Mutations in an antibody against a DUF4160 domain-containing protein

The target, a DUF4160 domain-containing protein from Gammaproteobacteria: MPSISMFYGLIVYMYFRDNRQHKLPHIHVRYQDEEVVVSISDGDVLEGRIPPAKMKLLQAWIELHKEELVADWALAATGEQPYKIEPLR

The starting antibody Fv: VH: EVQLVQSGAEVKKPGESLKISCKGSGYDFTYDVIGWVRQMPGKGLEWMGIILLEFSITRYSPSFQGQVTISADKSITTAYLQWSSLKASDTAMYYCARSSVWGDDIYITLWGQGTLVTVSS VL: DIVMTQTPLSSPVTLGQPASISCRSSQSLKNRFGINLLSWLQQRPGQPPRLLIYEASNRASGVPDRFSGSGAGTDFTLKISRVEAEDVGVYYCMQSFGGPTTFGGGTKVEIK

Computed backbone of the complex, before any changes:
């Protein structure tokens, strides 16, 4: 289960065929023992949480890479390997 | 009506180039994944590769990497399959198939009618 | 690549009798949510394939209830409870678990 990016202790994942409860394009993000599920389109929390300071960094990164994230979602939805995305710097 | 319409049958000679098309209509295919499938005469289905129409991002099955080119024109919701130099072994039926990335529609639910390509001397 | 092995290659059946088709994958097709990413396709003579079953056991829209799918992990089965003339064709299993997508070799169902 490959990550697609890592920065500031955040690990960003996409899971293949992950359309159970969240029909919209989304990512899973882990920070230490916490996890959040976030919409790609607007950065809104769908499930879970991480510390607010980390959430701000994640949302900035999502906005910067939105098109890449949508492309990766389409790949993952079909079982194809998503691209790695540049970490937030 | 939601459909994938492919270009017509082709009769070609070895060494010729060919580009066949798959046009989506009746639906917004912007974020859809279009796959190409080969079926050689009397044989099963072989996945060739995919394209993300909006981004023109392609992924090829290993046995087809370098053998064909998959491309798209998103302004007319059309995907293409192209050979620079056809071989007799390219004789087959070619299907396009669509996978949506939205909700329960992420499975391959829509197929084009097929394009028969015949390559002979 | 994930190898998909189908048996039998040919299944001649009497009208009204059941048919059973097996598909085995070279690795588990179960994702982290417990969903088996195995589909069954039907290809009638002279037609493109169509989706019959997704996620191992869910019938696609418009598919009669005489078609049922079962199995998990690496072993899957498609059953037709009572074969009708319109069921003649070739049936393929297809995995969507990992790229590239791969198909079984096909099972021809025909009326004897």
């Amino acid at each position: 289960m490959p990550s697609i990016s890592m920065f500031y202790g955040l690990i960003v994942y996409m899971y293949f065929r992950d359309n159970r409860q969240h029909k919209l394009p989304h990512i899973h993000v882990r920070y230490q023992d916490e996890e959040v599920v976030v919409s790609i389109s607007d950065g809104d929390v769908l499930e879970g949480r991480i510390p607010p300071a980390k959430m701000k960094l994640l949302q900035a990164w999502i906005e910067l890479h939105k098109e890449e994230l949508v492309a990766d979602w389409a790949l993952a939805a079909t079982g194809e390997q998503p691209y790695k995305i540049e970490p937030l710097r | 009506e939601v459909q994938l319409v492919q270009s017509g049958a082709e009769v070609k000679k070895p060494g010729e180039s060919l580009k066949i098309s798959c046009k989506g209509s009746g639906y917004d295919f912007t974020y859809d994944v279009i796959g190409w499938v080969r079926q050689m005469p009397g044989k099963g289905l072989e996945w060739m590769g995919i394209i993300l129409l909006e981004f023109s991002i392609t992924r090829y099955s290993p046995s087809f990497q370098g053998q064909v080119t998959i491309s798209a024109d998103k302004s007319i919701t059309t995907a293409y399959l192209q050979w620079s130099s056809l071989k007799a072994s390219d004789t087959a039926m070619y299907y396009c198939a669509r996978s949506s990335v939205w909700g329960d529609d992420i499975y391959i639910t829509l197929w084009g009618q097929g394009t028969l390509v015949t390559v002979s001397s | 690549d994930i190898v998909m092995t189908q048996t039998p290659l040919s299944s001649p059946v009497t009208l009204g009798q059941p048919a059973s088709i097996s598909c085995r994958s070279s690795q588990s097709l179960k994702n982290r949510f417990g969903i088996n990413l195995l589909s069954w396709l039907q290809q009638r003579p002279g037609q493109p394939p169509r989706l019959l079953i997704y996620e191992a056991s869910n019938r696609a829209s418009g598919v009669p209830d005489r078609f049922s799918g079962s199995g998990a992990g690496t072993d899957f089965t498609l059953k037709i409870s009572r074969v009708e003339a319109e069921d003649v064709g070739v049936y393929y299993c297809m995995q969507s678990f990992g790229g590239p997508t791969t198909f079984g070799g096909g099972t021809k169902v025909e009326i004897k």

The heavy chain lies against a target helix bearing Val70, Ala71, Ala74, Leu75 and Thr78, and both chains reach a target loop around Tyr15 and Arg17. Numbering is sequential along each chain. All structures and outcomes here are computed predictions, untested by experiment.

1. Heavy-chain Val33 rests against target Ala74 and Thr78. Does Val33Ala make the antibody a weaker predicted binder? Yes, weaker than the start, which remains the running best. The mutant cannot be placed reliably on the target, perhaps because alanine is too short to meet the helix.

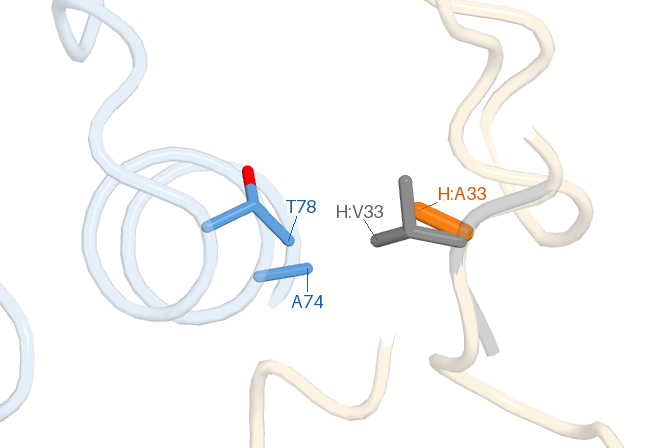
Heavy-chain Val33Ala is overlaid on the earlier pose, with the old side chain gray, the new one orange, and target Ala74 and Thr78 blue. In every panel, a dashed line is a polar contact in that particular model; the text counts only contacts that most of the models share.

2. Light-chain Arg32 lies against target Tyr15. Does Arg32Glu help predicted binding, hurt it or neither? It helps, and the mutant becomes the running best. Glutamate keeps the contact, and light-chain Phe33 now meets target Tyr15 too. The reversed charge may let this antibody loop settle more favorably.

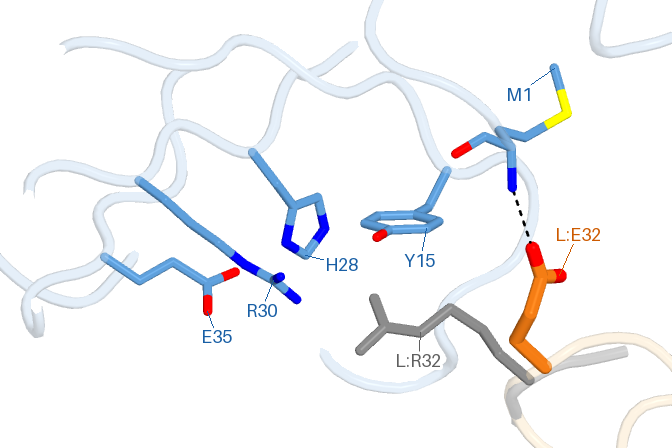
Light-chain Arg32Glu is shown with target Met1, Tyr15, His28, Arg30 and Glu35.

3. Heavy-chain Tyr31 and Ile50 touch target Val70 and Thr78, respectively. Briefly, what do Tyr31Leu and Ile50Lys do to predicted binding? They impair it greatly and are dropped. No dependable pose emerges. Burying lysine's charge against the helix is a plausible cost, though neither mutation is tested alone.

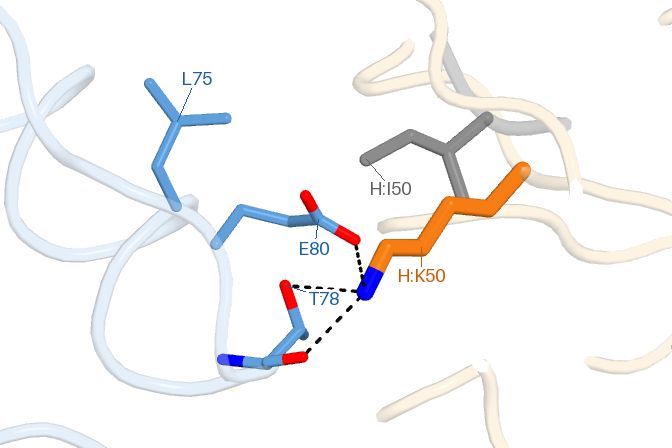
Heavy-chain Ile50Lys is shown with target Leu75, Thr78 and Glu80.

4. Heavy-chain Gly103 grazes target Lys23, and light-chain Leu37 leans on target Arg17. What is the impact of Gly103Gln with Leu37Gln? Computed binding strength is about the same, and the running best stands. Neither glutamine holds a lasting target contact, suggesting that the old contacts contribute little.

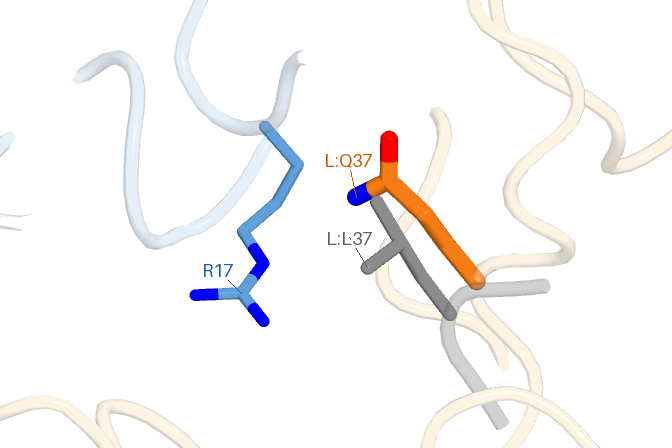
Light-chain Leu37Gln appears with target Arg17.

5. Heavy-chain Tyr107 just reaches target Arg17, and light-chain Phe97 brushes target Gly79. Do Tyr107Asp and Phe97Leu damage predicted binding? They don't; it holds roughly steady, and neither is kept. Aspartate forms a salt bridge with target Arg17, while leucine's contact stays marginal. The bridge may only repay the cost of taking both charges out of water.

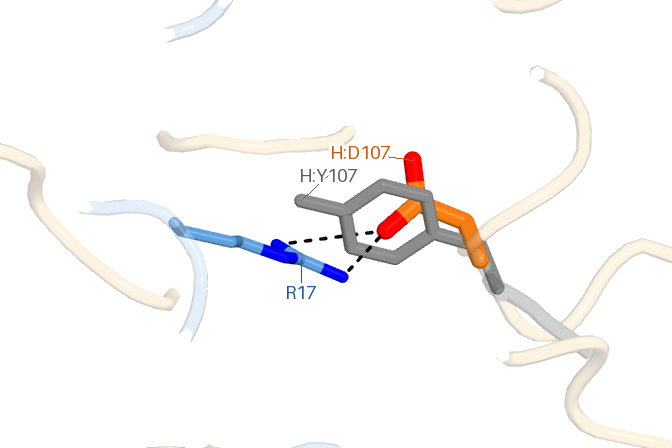
Heavy-chain Tyr107Asp appears with target Arg17.

6. Heavy-chain Ile50 meets target Thr78, and light-chain Phe33 lies against target Tyr15 and Asp18. Do Ile50Trp and Phe33Ser weaken modelled binding? Yes, by a wide margin, and both are discarded. The pose becomes uncertain. Tryptophan may crowd the helix, serine may give up useful aromatic packing, or both.

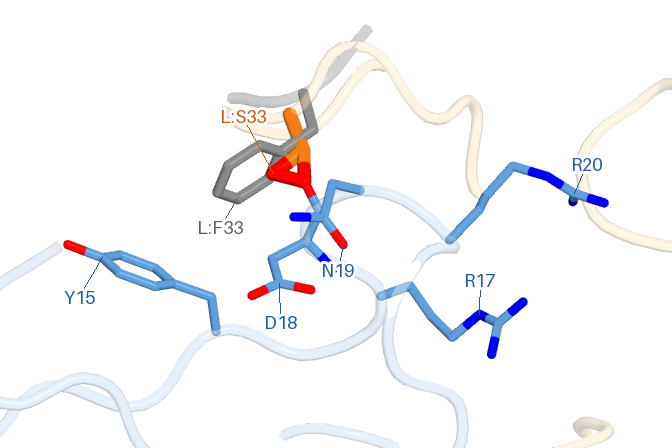
Light-chain Phe33Ser is shown with target Tyr15 and Arg17 through Arg20.

7. Heavy-chain Leu52 covers target Ala71, Ala74 and Leu75, while light-chain Glu32 touches target Tyr15. Are Leu52Glu and Glu32Ala together helpful, harmful or neutral? They are very harmful to predicted binding and are not kept. There is no reliable pose. A charge on that nonpolar patch is a likely penalty, although losing the favorable light-chain glutamate may also count.

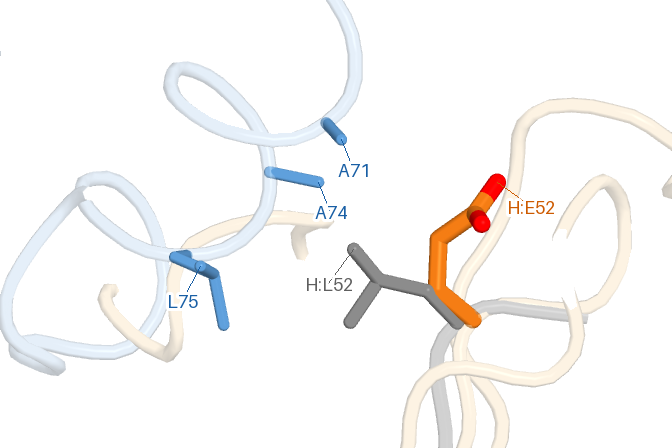
Heavy-chain Leu52Glu is overlaid on the earlier pose beside target Ala71, Ala74 and Leu75.

8. Heavy-chain Ile106 sits against target Phe16 and Arg17, and light-chain Pro100 skims target Glu80. In short, how do Ile106Leu and Pro100Asp affect computed binding? They impair it severely, so the running best stays. With no trustworthy pose, the reason is unclear: leucine's different branching may fit poorly, or aspartate may loosen its loop and repel target Glu80.

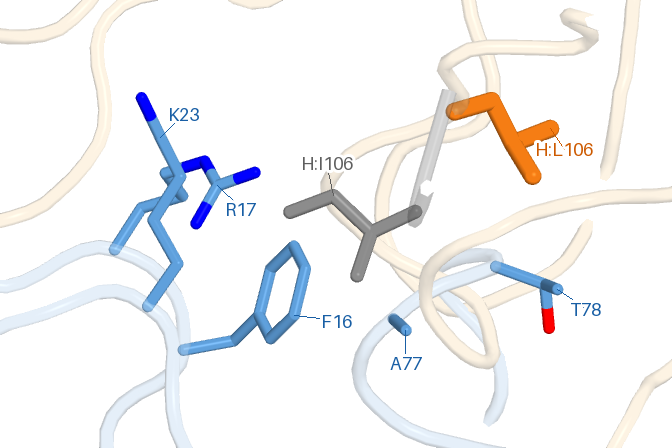
Heavy-chain Ile106Leu is overlaid on the earlier pose near target Phe16, Arg17 and Ala77.

9. Heavy-chain Val33 contacts target Ala74 and Thr78, and light-chain Ile35 contacts target Arg17. What impact do Val33Tyr and Ile35Trp have? Predicted binding strength falls sharply, and both are dropped. The antibody has no convincing placement, possibly because one or both large rings lack room.

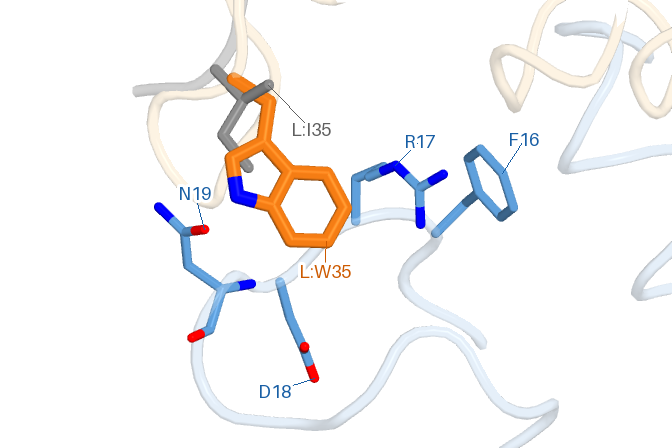
Light-chain Ile35Trp is overlaid on the earlier pose beside target Phe16 through Asn19.

10. Light-chain Thr101 makes glancing contact with target Thr78. Does Thr101Trp damage modelled binding? It does, and the mutation is not kept. Tryptophan presses against target Thr78 and hydrogen-bonds to its backbone, so the added contacts do not explain the loss.

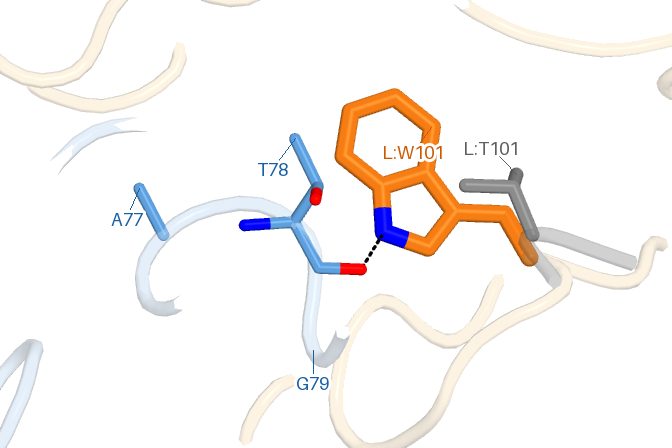
Light-chain Thr101Trp is shown with target Ala77, Thr78 and Gly79.

11. Heavy-chain Tyr107 still only grazes target Arg17. Is a Tyr107Glu mutant a weaker predicted binder? No, just about equivalent, and tyrosine stays. Glutamate also scarcely reaches the arginine, so its charge seems to add little in this setting.

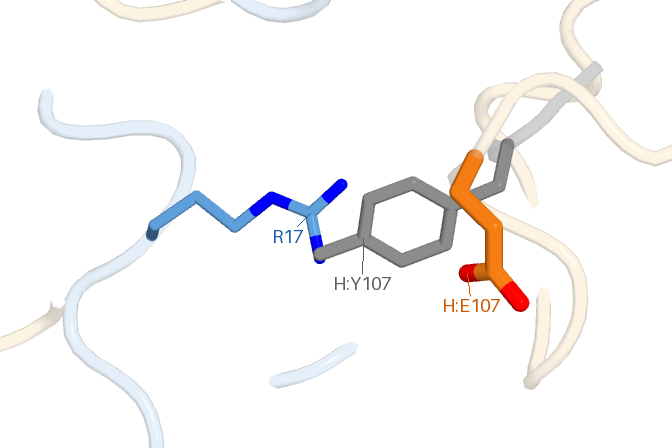
Heavy-chain Tyr107Glu appears with target Arg17.

12. Heavy-chain Ser99 and light-chain Gly98 lightly touch target Thr78 and Gly79, respectively. Do Ser99Ile and Gly98Ser help, hurt or make no difference? They help predicted binding, and both enter the running best. Isoleucine nestles against target Thr78 and the new serine stays peripheral, while heavy-chain Arg59 loses its hydrogen bond to the target Gln81 backbone. Better packing may explain the gain, but the two mutations are not separated.

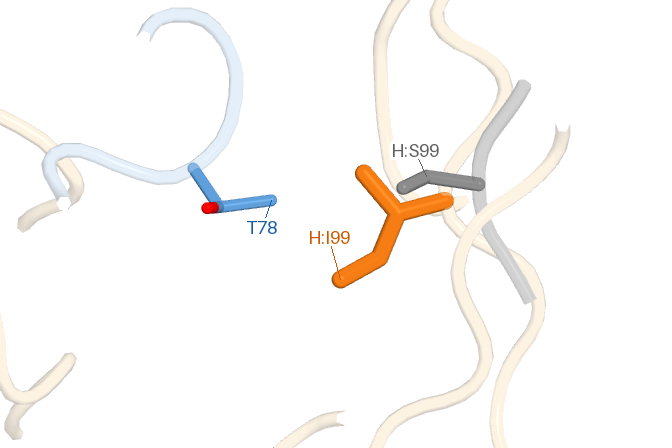
Heavy-chain Ser99Ile appears with target Thr78.

13. Heavy-chain Asp105 has no lasting target contact, while heavy-chain Tyr107 now rests on target Arg17 and hydrogen-bonds to it. Briefly, what do Asp105Pro and Tyr107Glu do to computed binding? They improve it, and both are carried forward. Glutamate forms a salt bridge with target Arg17, and proline makes no steady contact. Light-chain Ser96 gains a backbone hydrogen bond with target Gly79, and heavy-chain Ile50 leaves target Thr78. Since Tyr107Glu alone is neutral in mutant 11, proline or the mutations from mutant 12 may help position the glutamate.

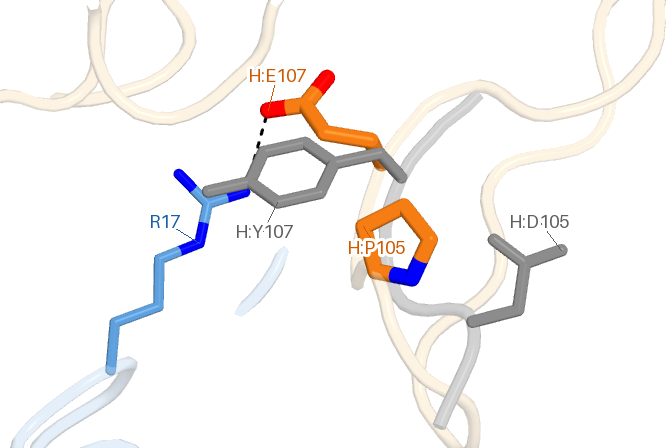
Heavy-chain Asp105Pro and Tyr107Glu are shown with target Arg17.

14. Heavy-chain Trp102 touches target Pro25 and Val70, and light-chain Asn31 hydrogen-bonds to the backbone of target Phe16 and Arg17. What is the impact of Trp102Tyr with Asn31Tyr? Predicted binding strength is essentially unaffected, and neither is kept. Heavy-chain Tyr102 retains only target Pro25. Light-chain Tyr31 meets target Met1, Phe16 and Arg17 and keeps the bond to Phe16, while light-chain Phe33 also reaches target Arg17. Gains and losses may cancel.

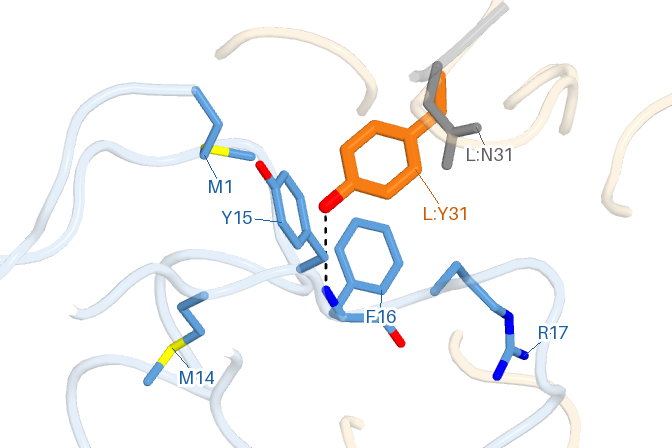
Light-chain Asn31Tyr is shown with target Met1 and Met14 through Arg17.

15. Heavy-chain Val33 sits against target Thr78, and heavy-chain Glu107 pairs with target Arg17. Do Val33Thr and Glu107His damage predicted binding? They do, and the running best stands. Threonine only brushes target Ala74 and Thr78, and histidine holds no steady contact. Light-chain Ser96 loses its bond with target Gly79, though heavy-chain Ile50 regains target Thr78. The lost salt bridge and looser packing at heavy-chain position 33 could both matter.

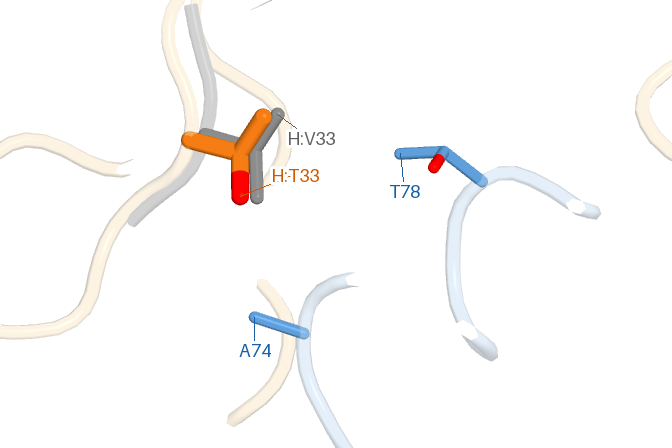
Heavy-chain Val33Thr is shown with target Ala74 and Thr78.

16. Heavy-chain Arg59 stretches across target Leu75 and Glu80 and hydrogen-bonds to target Tyr83. Does Arg59Asn weaken modelled binding? Yes, greatly, so arginine stays. Asparagine touches only target Glu80, and the return of heavy-chain Ile50 to target Thr78 does not compensate. Arginine's reach, and perhaps its positive charge beside the target glutamate, appears important.

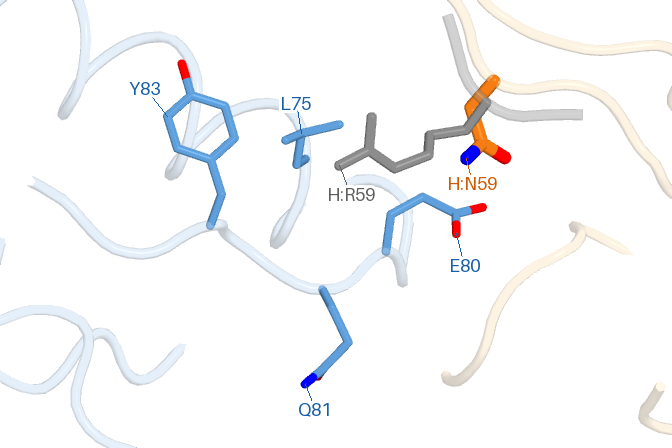
Heavy-chain Arg59Asn is shown with target Leu75, Glu80, Gln81 and Tyr83.

17. Heavy-chain Tyr31 leans on target Val70. Is Tyr31Asn helpful, harmful or neutral? It is about neutral for predicted binding and is not kept. Asparagine hardly reaches the valine, so the ring seems dispensable. That points toward heavy-chain Ile50Lys as the trouble in mutant 3, without proving it.

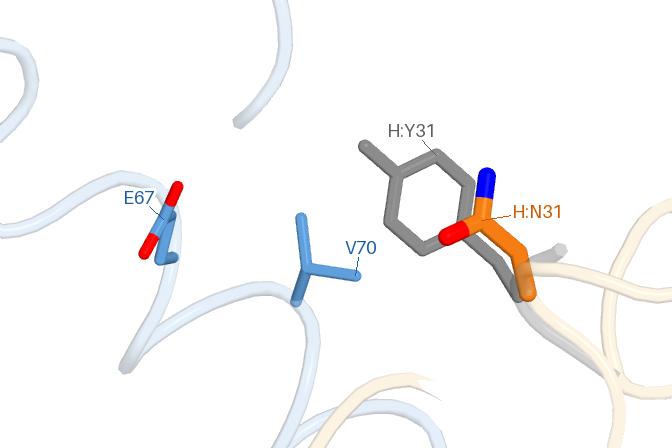
Heavy-chain Tyr31Asn is shown with target Glu67 and Val70.

18. Heavy-chain Ile57 rests on target Tyr83, while heavy-chain Ile106 meets target Phe16 and hydrogen-bonds through its own backbone to target Arg17. Do Ile57Gln and Ile106Gly damage computed binding? They do, badly, and both are dropped. Glutamine hydrogen-bonds to target Tyr83, while glycine merely skims target Phe16, Arg17 and Ala77. Heavy-chain Asp104 loses its salt bridge with target Lys23 and light-chain Ser96 its bond with target Gly79, though heavy-chain Ile50 regains target Thr78. Lost nonpolar packing and a more flexible loop are plausible causes.

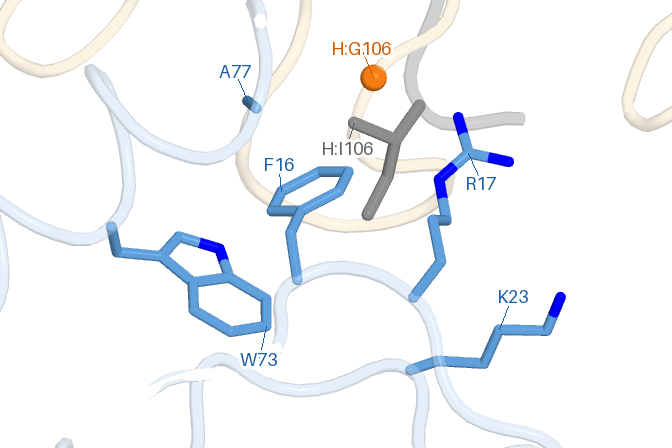
Heavy-chain Ile106Gly is shown with target Phe16, Arg17, Lys23, Trp73 and Ala77.

The best design overall is mutant 13: VH: EVQLVQSGAEVKKPGESLKISCKGSGYDFTYDVIGWVRQMPGKGLEWMGIILLEFSITRYSPSFQGQVTISADKSITTAYLQWSSLKASDTAMYYCARISVWGDPIEITLWGQGTLVTVSS VL: DIVMTQTPLSSPVTLGQPASISCRSSQSLKNEFGINLLSWLQQRPGQPPRLLIYEASNRASGVPDRFSGSGAGTDFTLKISRVEAEDVGVYYCMQSFSGPTTFGGGTKVEIK

It carries heavy-chain Ser99Ile, Asp105Pro and Tyr107Glu with light-chain Arg32Glu and Gly98Ser. It is predicted to bind far better than the start, and its interface is modelled with confidence.

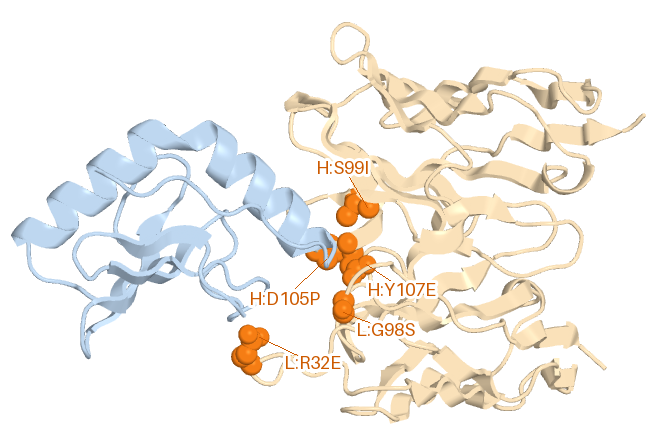
The whole complex shows the target in pale blue and the antibody in pale orange, with side chains that differ from the start as orange spheres.

What does this target want from a binder? Along its helix, the predictions favor medium-sized nonpolar side chains: heavy-chain Val33 and, on the evidence of paired mutations, Ile50, Leu52 and Ile99. They favor the long heavy-chain Arg59 across target Leu75, Glu80 and Tyr83, probably with heavy-chain Ile57 alongside. At the target's Tyr15 to Arg17 loop, they favor acidic light-chain Glu32 and, in the company of heavy-chain Pro105, heavy-chain Glu107. Light-chain Phe33 and heavy-chain Ile106 appear to supply the packing there.

The predictions argue against shortening heavy-chain Val33 or Arg59, against tryptophan at light-chain position 101, and, less certainly, against charges or large rings in place of the compact residues facing the helix. They tolerate some change at heavy-chain positions 31, 102 and 103 and light-chain positions 31, 37 and 97, and they do not reward every added contact.